Designing a minibinder for a Spongiibacter STAS/SEC14 domain-containing protein

Target sequence: MNYRPHGEHKLHCDDDIITAELLGTWNAEAAEHYGRDLRAHIRRLNGRPWARIIDLRSYELHTPEVIEMGKQFAAWAADNGCAFHCYIYSNALQRDTVKAMFEDISQARDEATTMEEAVEKCRRALARAAKASGDLQRR

Starting binder: MKTKEELRAEIKRLQAELERIPGHSERSFRQIAYWVRLGLNLEDPDDLENAVRALRKLLKVQTEEAREAAAAAQ

Here is the predicted structure of the unmutated complex.
Amino acid sequence: MNYRPHGEHKLHCDDDIITAELLGTWNAEAAEHYGRDLRAHIRRLNGRPWARIIDLRSYELHTPEVIEMGKQFAAWAADNGCAFHCYIYSNALQRDTVKAMFEDISQARDEATTMEEAVEKCRRALARAAKASGDLQRR
Amino acid sequence: MKTKEELRAEIKRLQAELERIPGHSERSFRQIAYWVRLGLNLEDPDDLENAVRALRKLLKVQTEEAREAAAAAQ
Repeated sequence: MNYRPHGEHKLHCDDDIITAELLGTWNAEAAEHYGRDLRAHIRRLNGRPWARIIDLRSYELHTPEVIEMGKQFAAWAADNGCAFHCYIYSNALQRDTVKAMFEDISQARDEATTMEEAVEKCRRALARAAKASGDLQRR
Repeated sequence: MKTKEELRAEIKRLQAELERIPGHSERSFRQIAYWVRLGLNLEDPDDLENAVRALRKLLKVQTEEAREAAAAAQ
């Protein structure tokens, strides 16, 4: 019925930036486990806007159903306070995975080659989101 | 170490193995074909080697899932 999970994740939360390192070759069970862990962290933000770093440099590939799960999660994140996604990848398959998951989604995102660059991009995006909220409240 | 020609040949061999796994949906076949086509069109030898390694890992994962499905059906 449910398969053994394949693939691993490591989550780190630095205030309102959530970093996920995704490793190996994933099936649906690994994606479900990751989604549950990530949503639990997001709920602790109590509606605060957040940004997401996804480090794909150790990611290999996935079973076909994982793409749809990724699309569904990206849509959920947009509705639940995610202001920005930043991806770190180092090869063509990893880049293609990001493209496929965000094909129809207009949410703000970028890429980076280092974690330091990704953090800086997330901080800028969160500062822009906070400023936009303050401007609306002035009126 | 391996030539691009050898890496592309290995991608085609892996496609055949992946497609022989029982239980694929039509979507699963199309996705495998897509990844194989993407891999065969890569020009950088490092990208080709990564694609071969990734398809080998996918083969292991899907073979394991097929074995688990067969065991559950017993």

All structures and binding outcomes here are computational estimates, and none has been measured.

Step 1. What does W35S/D47F/A51G/E68N do to the starting binder? Result: Affinity is expected to fall sharply. W35, in binder helix 2, rests against target L61, H62 and P64. In helix 3, D47 and E68 hydrogen-bond to the target backbone at A92 and R4, and A51 grazes target L93. The variant cannot be placed reliably, perhaps because several anchors change together.

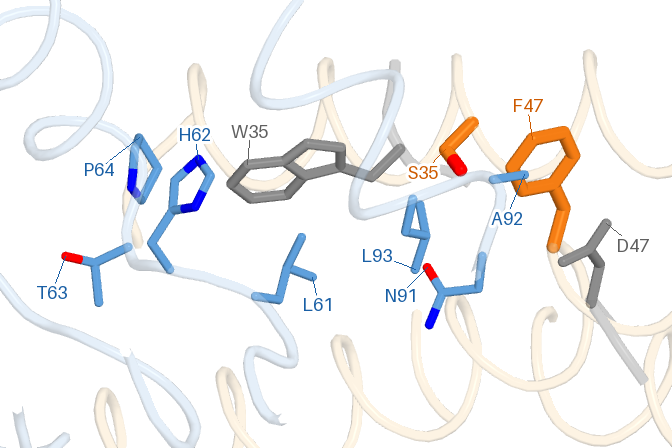
W35S/D47F laid onto the earlier pose near target L61–P64 and N91–L93, with old side chains gray, new ones orange and target residues blue. Only one of the repeated predictions is pictured each time, with dashes for its possible hydrogen bonds; the discussion ignores those that don't recur across predictions.

Step 2. How does Y34D/W35L/L38A/A72M fare? Result: It is expected to reduce affinity. In helix 2, L35 keeps only H62 of the tryptophan's target partners, and A38 merely brushes target D96 where leucine covered L93 and D96. D34 makes no lasting contact, and M72 only skims the target's N-terminus. Lost hydrophobic bulk is a plausible cause.

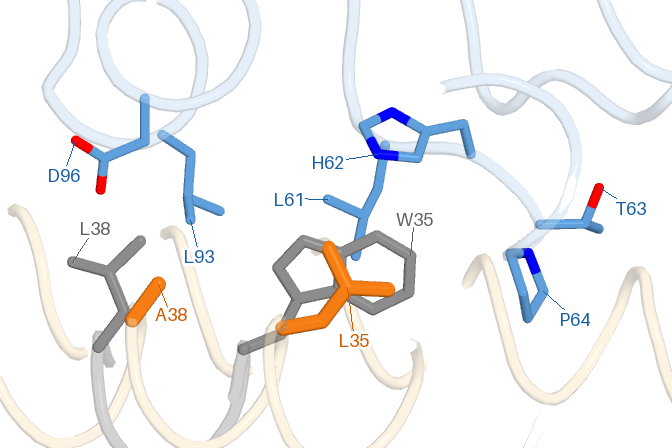
W35L/L38A beside target L61–P64, L93 and D96.

Step 3. What happens with Y34E? Result: This replacement is expected to enhance affinity, and the variant becomes the parent sequence. Y34 in helix 2 only grazes target D96, and E34 has no steady partner, so its own contacts do not explain the gain. The benefit may be indirect: binder L42 and D47 now lie against target A92, and binder N50 hydrogen-bonds to target N91.

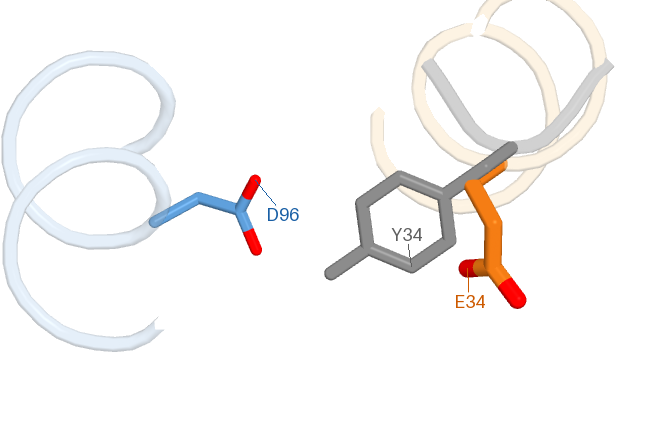
Y34E near target D96.

Step 4. What follows from L42A/N50G/Q62Y/E65D? Result: A large loss of affinity is expected, and no dependable pose emerges. The replacements remove the loop leucine lying on target A92 and the amide bonded to target N91. They also enlarge position 62 near target T63 and shorten the side chain reaching target Y3 and N27. Their effects cannot be separated.

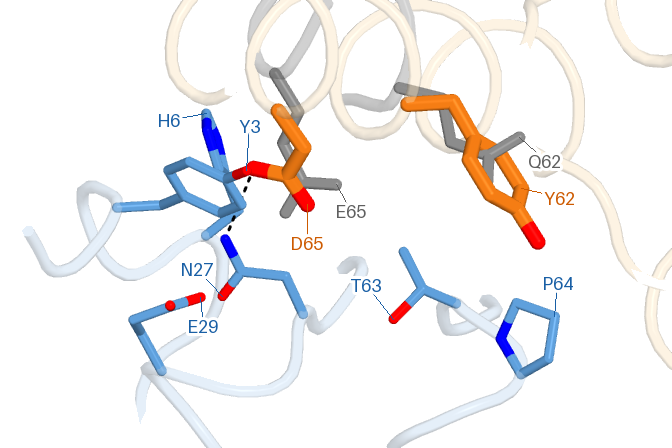
E65D/Q62Y with target Y3, H6, N27, E29, T63 and P64.

Step 5. What does E65Q do alone? Result: Expected affinity is essentially unchanged, so the parent sequence stays. Binder E65, in helix 3, sits near the like charges of target E29 and E65. Glutamine removes that charge while keeping the contact with target Y3 and the hydrogen bond to N27. The repulsion appears to cost little.

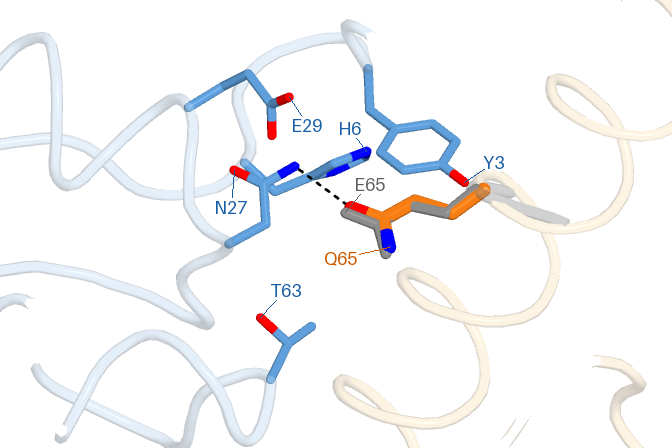
E65Q with target Y3, H6, N27, E29 and T63.

Step 6. How does Q31N/V61P/E64D/A72G perform? Result: It is expected to reduce affinity greatly. In the parent sequence, Q31 meets target P64, V61 meets H6 and T25, E64 bonds to H6, and A72 touches M1. The variant has no trustworthy pose. Proline lacks the backbone NH a helix needs, so it may disrupt helix 3.

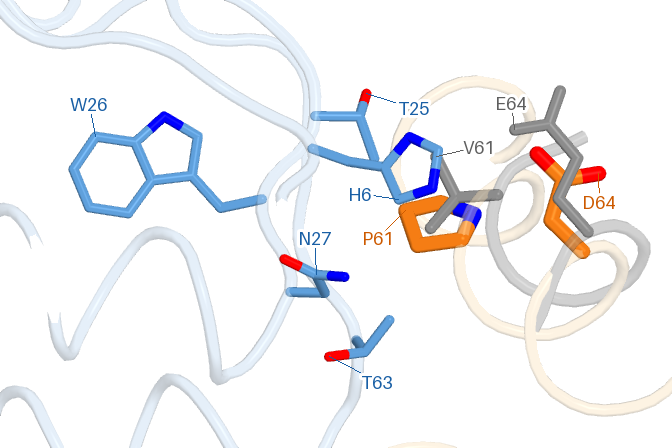
V61P/E64D laid onto the earlier pose near target H6, T25–N27 and T63.

Step 7. What comes of N50R/K57R/E65F/A71E in helix 3? Result: Expected affinity drops steeply. R57 preserves the salt bridge to target E60, and position 71 stays clear of the interface. However, R50 loses the hydrogen bond to target N91, and F65 touches target Y3 but cannot bond to N27. The binder shifts and D47 leaves target A92, suggesting that these polar links help position it.

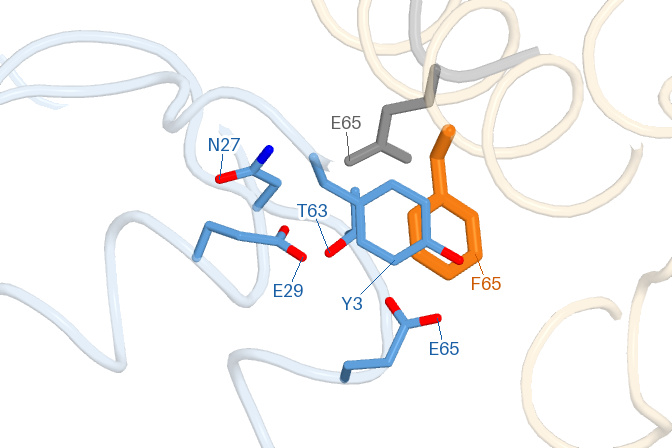
E65F with target Y3, N27, E29, T63 and E65.

Step 8. What is the effect of L38V/D47T/A51S/Q62A? Result: The variant is expected to bind far more weakly and has no reliable placement. A51 and Q62 make only glancing contacts, whereas L38 rests on target D96 and D47 bonds to the backbone of target A92. Branched valine and threonine may fit those two sites poorly, though neither is tested alone.

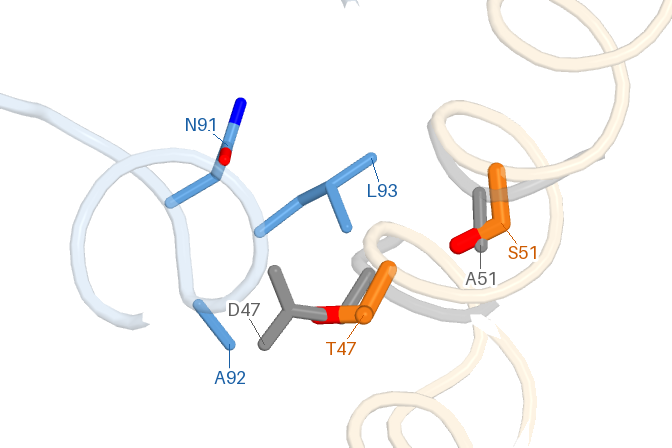
D47T/A51S beside target N91, A92 and L93.

Step 9. What does Q31F do in helix 2? Result: Expected affinity holds level, and the replacement is not kept. Glutamine touches target P64, while phenylalanine spreads across H62, T63 and P64. Binder W35 trades target P64 for L93, D96 and T97, and binder S28 and L42 lose contacts. The gains and losses may cancel.

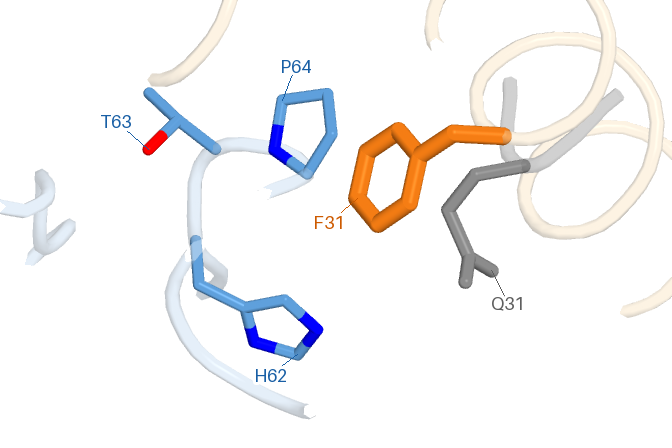
Q31F beside target H62, T63 and P64.

Step 10. How does Q62Y/E64D/E65Q/E68Q fare in helix 3? Result: The set is expected to enhance affinity, and all four replacements enter the parent sequence. Y62 settles against target T63, which glutamine only brushed. D64 keeps the hydrogen bond to target H6 and adds a salt bridge to R4. Q65 retains target Y3 and N27 without the nearby charge repulsion. Q68 keeps target Y3 and the backbone bond to R4, and also leans against R4. Binder R27 and L55 gain target P64 and L61, respectively, while N50 loses its hydrogen bond. E65Q was neutral alone, so credit belongs to the combination.

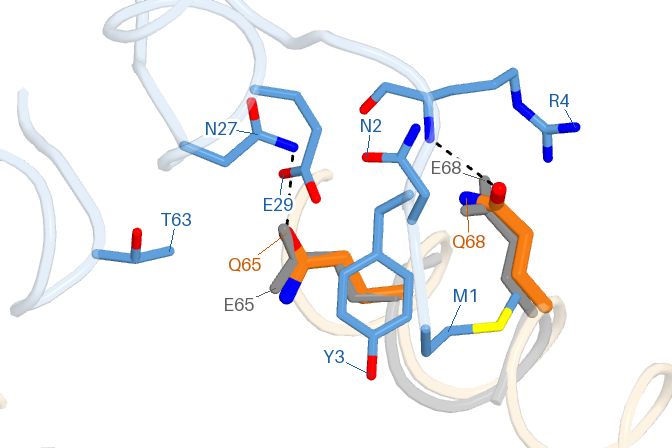
E65Q/E68Q with target M1–R4, N27, E29 and T63.

Step 11. What happens with R27L/L55K/V61E/R67A? Result: Expected affinity falls heavily, with no credible pose. R27 rests on target P64, and R67 has no steady partner. L55 lies against target L61, and V61 against target H6 and T25. Putting charges at these two hydrophobic contacts probably carries a cost in shedding water.

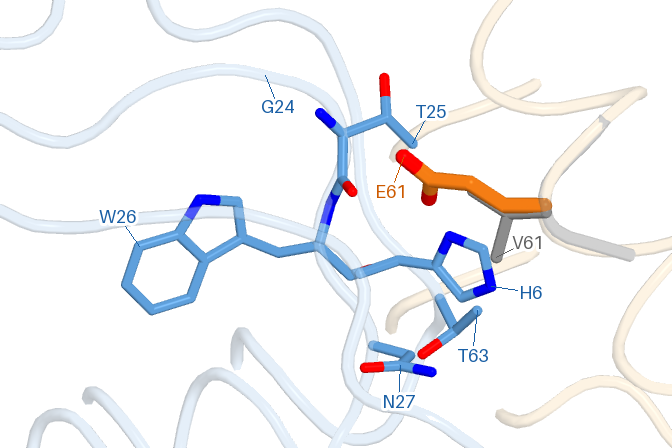
V61E laid onto the earlier pose near target H6, G24–N27 and T63.

Step 12. What does L38Q/D47N/N50W/V61K do? Result: It is expected to reduce affinity substantially. The binder takes a different pose. Q38 moves from target D96 to L61 and H62, N47 exchanges the A92 hydrogen bond for contact with L93, and W50 lands on target E60. K61 keeps target H6 and bonds to the P5 backbone but leaves T25. The new contacts apparently fail to make up for the old.

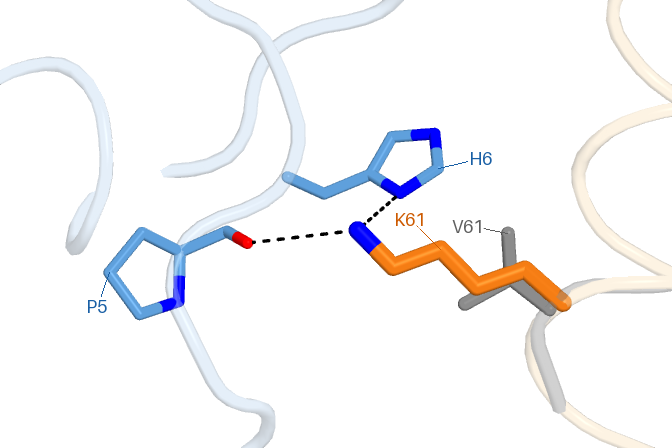
V61K near target P5 and H6, with the old binder laid onto the new pose.

Step 13. What follows from Q31F/W35R/N41A/Y62M? Result: Little change in affinity is expected, and the parent sequence stays. R35 gives up the tryptophan's contacts with target L61 and H62 but forms a salt bridge to D96. F31 covers target H62 to P64, M62 moves from target T63 to P64, and position 41 stays uninvolved. Tryptophan is thus dispensable here, possibly because the salt bridge and phenylalanine compensate.

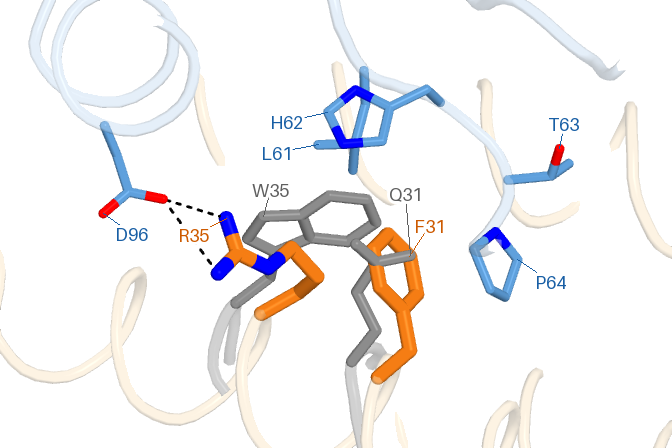
W35R/Q31F with target L61–P64 and D96.

Step 14. What does L42A do alone? Result: Lower affinity is expected. This loop leucine now only grazes target A92, and alanine loses even that. Binder D47 also loses its hydrogen bond to A92, and A54 leaves target E60, despite some gains around target P64. Leucine may support this end of the interface indirectly.

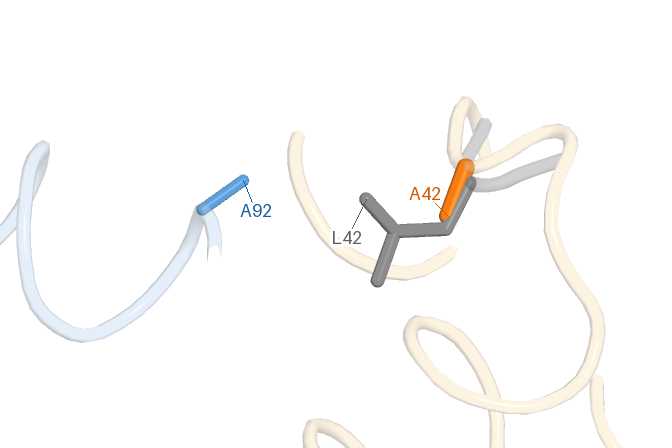
L42A near target A92.

Step 15. How does R27Q/S28V/W35H/N50G perform? Result: A major reduction in affinity is expected. Q27 and V28 both touch target P64, but H35 keeps L61 while losing H62, and G50 makes no steady contact. Binder D47 loses its bond to target A92, and binder K60 approaches the like charge of target R4. The smaller ring and a helix-loosening glycine may both contribute.

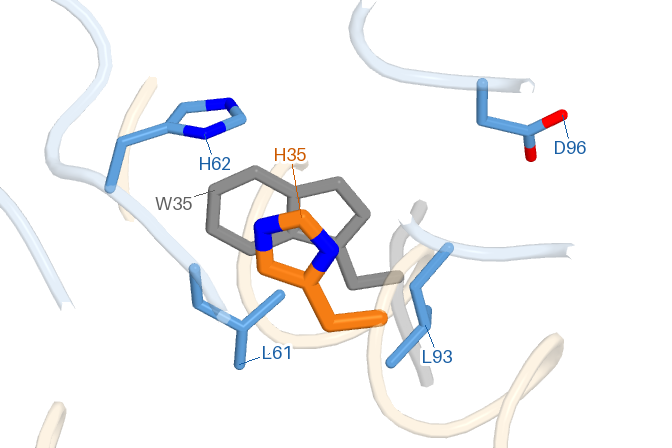
W35H with target L61, H62, L93 and D96.

Step 16. What is the effect of A51K in helix 3? Result: It is expected to reduce affinity. Lysine presses against target L93, which alanine only skims. Despite some new contacts elsewhere, binder L55 loses target L61 and K57 no longer lies against target E60. A long, charged side chain may be awkward beside this hydrophobic residue.

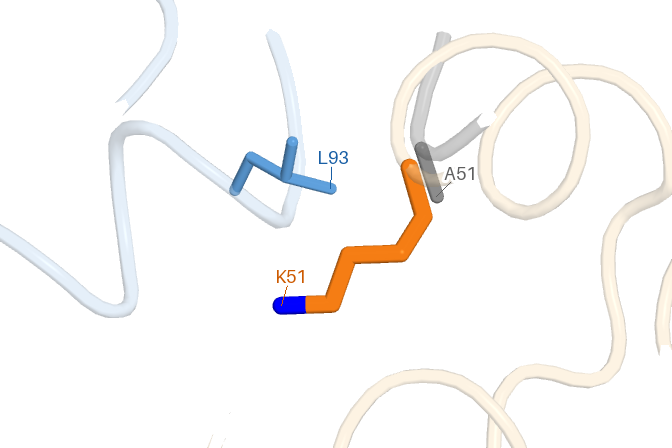
A51K beside target L93.

Step 17. What comes of K57M/Y62L/Q65E/Q68E? Result: Expected affinity stays about even, and nothing is carried forward. M57 still lies against target E60 without the salt bridge, and L62 keeps target T63. The restored glutamates retain target Y3 and their hydrogen bonds, although binder E65 again faces like charges. Fit may matter more than charge at these positions.

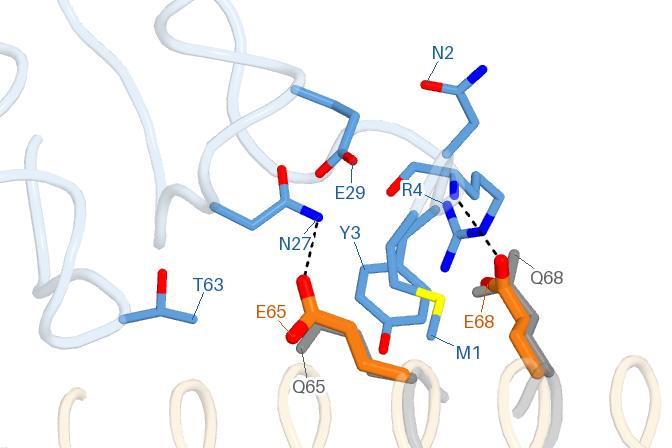
Q65E/Q68E with target M1–R4, N27, E29 and T63.

Step 18. What happens with K12A/V61M/D64E/Q65E? Result: No appreciable change in affinity is expected, so the parent sequence stands. Position 12, in helix 1, has no steady target contact. M61 keeps target H6 and T25 and reaches W26. E64 retains the salt bridge to target R4 but loses the H6 hydrogen bond, while binder E65 keeps target Y3 and N27. Position 61 seems to have room for a longer nonpolar side chain.

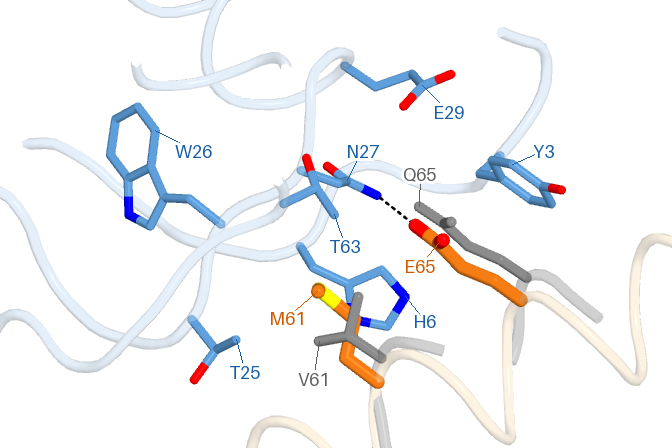
V61M/Q65E with target Y3, H6, T25–N27, E29 and T63.

The best predicted design comes from step 10 and carries Y34E/Q62Y/E64D/E65Q/E68Q: MKTKEELRAEIKRLQAELERIPGHSERSFRQIAEWVRLGLNLEDPDDLENAVRALRKLLKVYTDQARQAAAAAQ

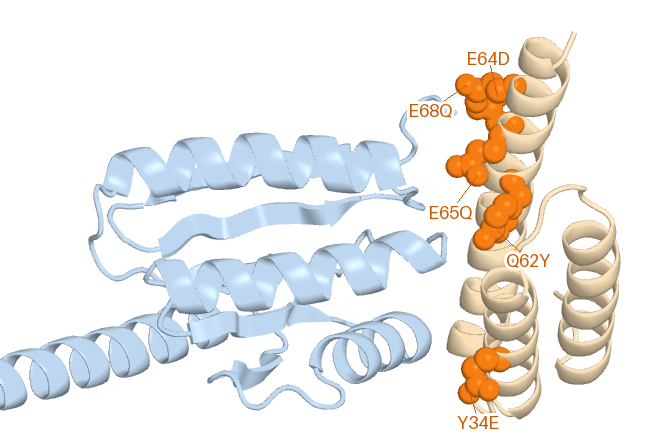
The final complex, with the target pale blue, the binder pale orange and side chains that differ from the start as orange spheres.

What does this target want from a binder? The predictions favor a nonpolar face on helix 3, with A54, L55 and L58 around target L61, and valine or methionine at 61 against target H6 and T25. Beside it, they favor an acid at binder 64 for target R4, and glutamine or glutamate at 65 and 68 to meet target Y3 and bond to N27 and the R4 backbone. Binder 62 accepts tyrosine, leucine or methionine near target T63 and P64, and binder 57 accepts lysine or methionine against target E60.

On helix 2, the predictions favor glutamate over tyrosine at 34, and a large side chain at 35: tryptophan for target L61 and H62 or, in one combination, arginine for D96. They also favor keeping binder L38 against target D96, and L42 and D47 near target A92.

The clearest things to avoid are alanine at 42 and lysine at 51, each predicted to reduce affinity alone. Proline or charge at 61, lysine at 55, smaller residues at 35, and replacements at 38, 47 or 50 are also suspect, though that evidence comes only from combinations.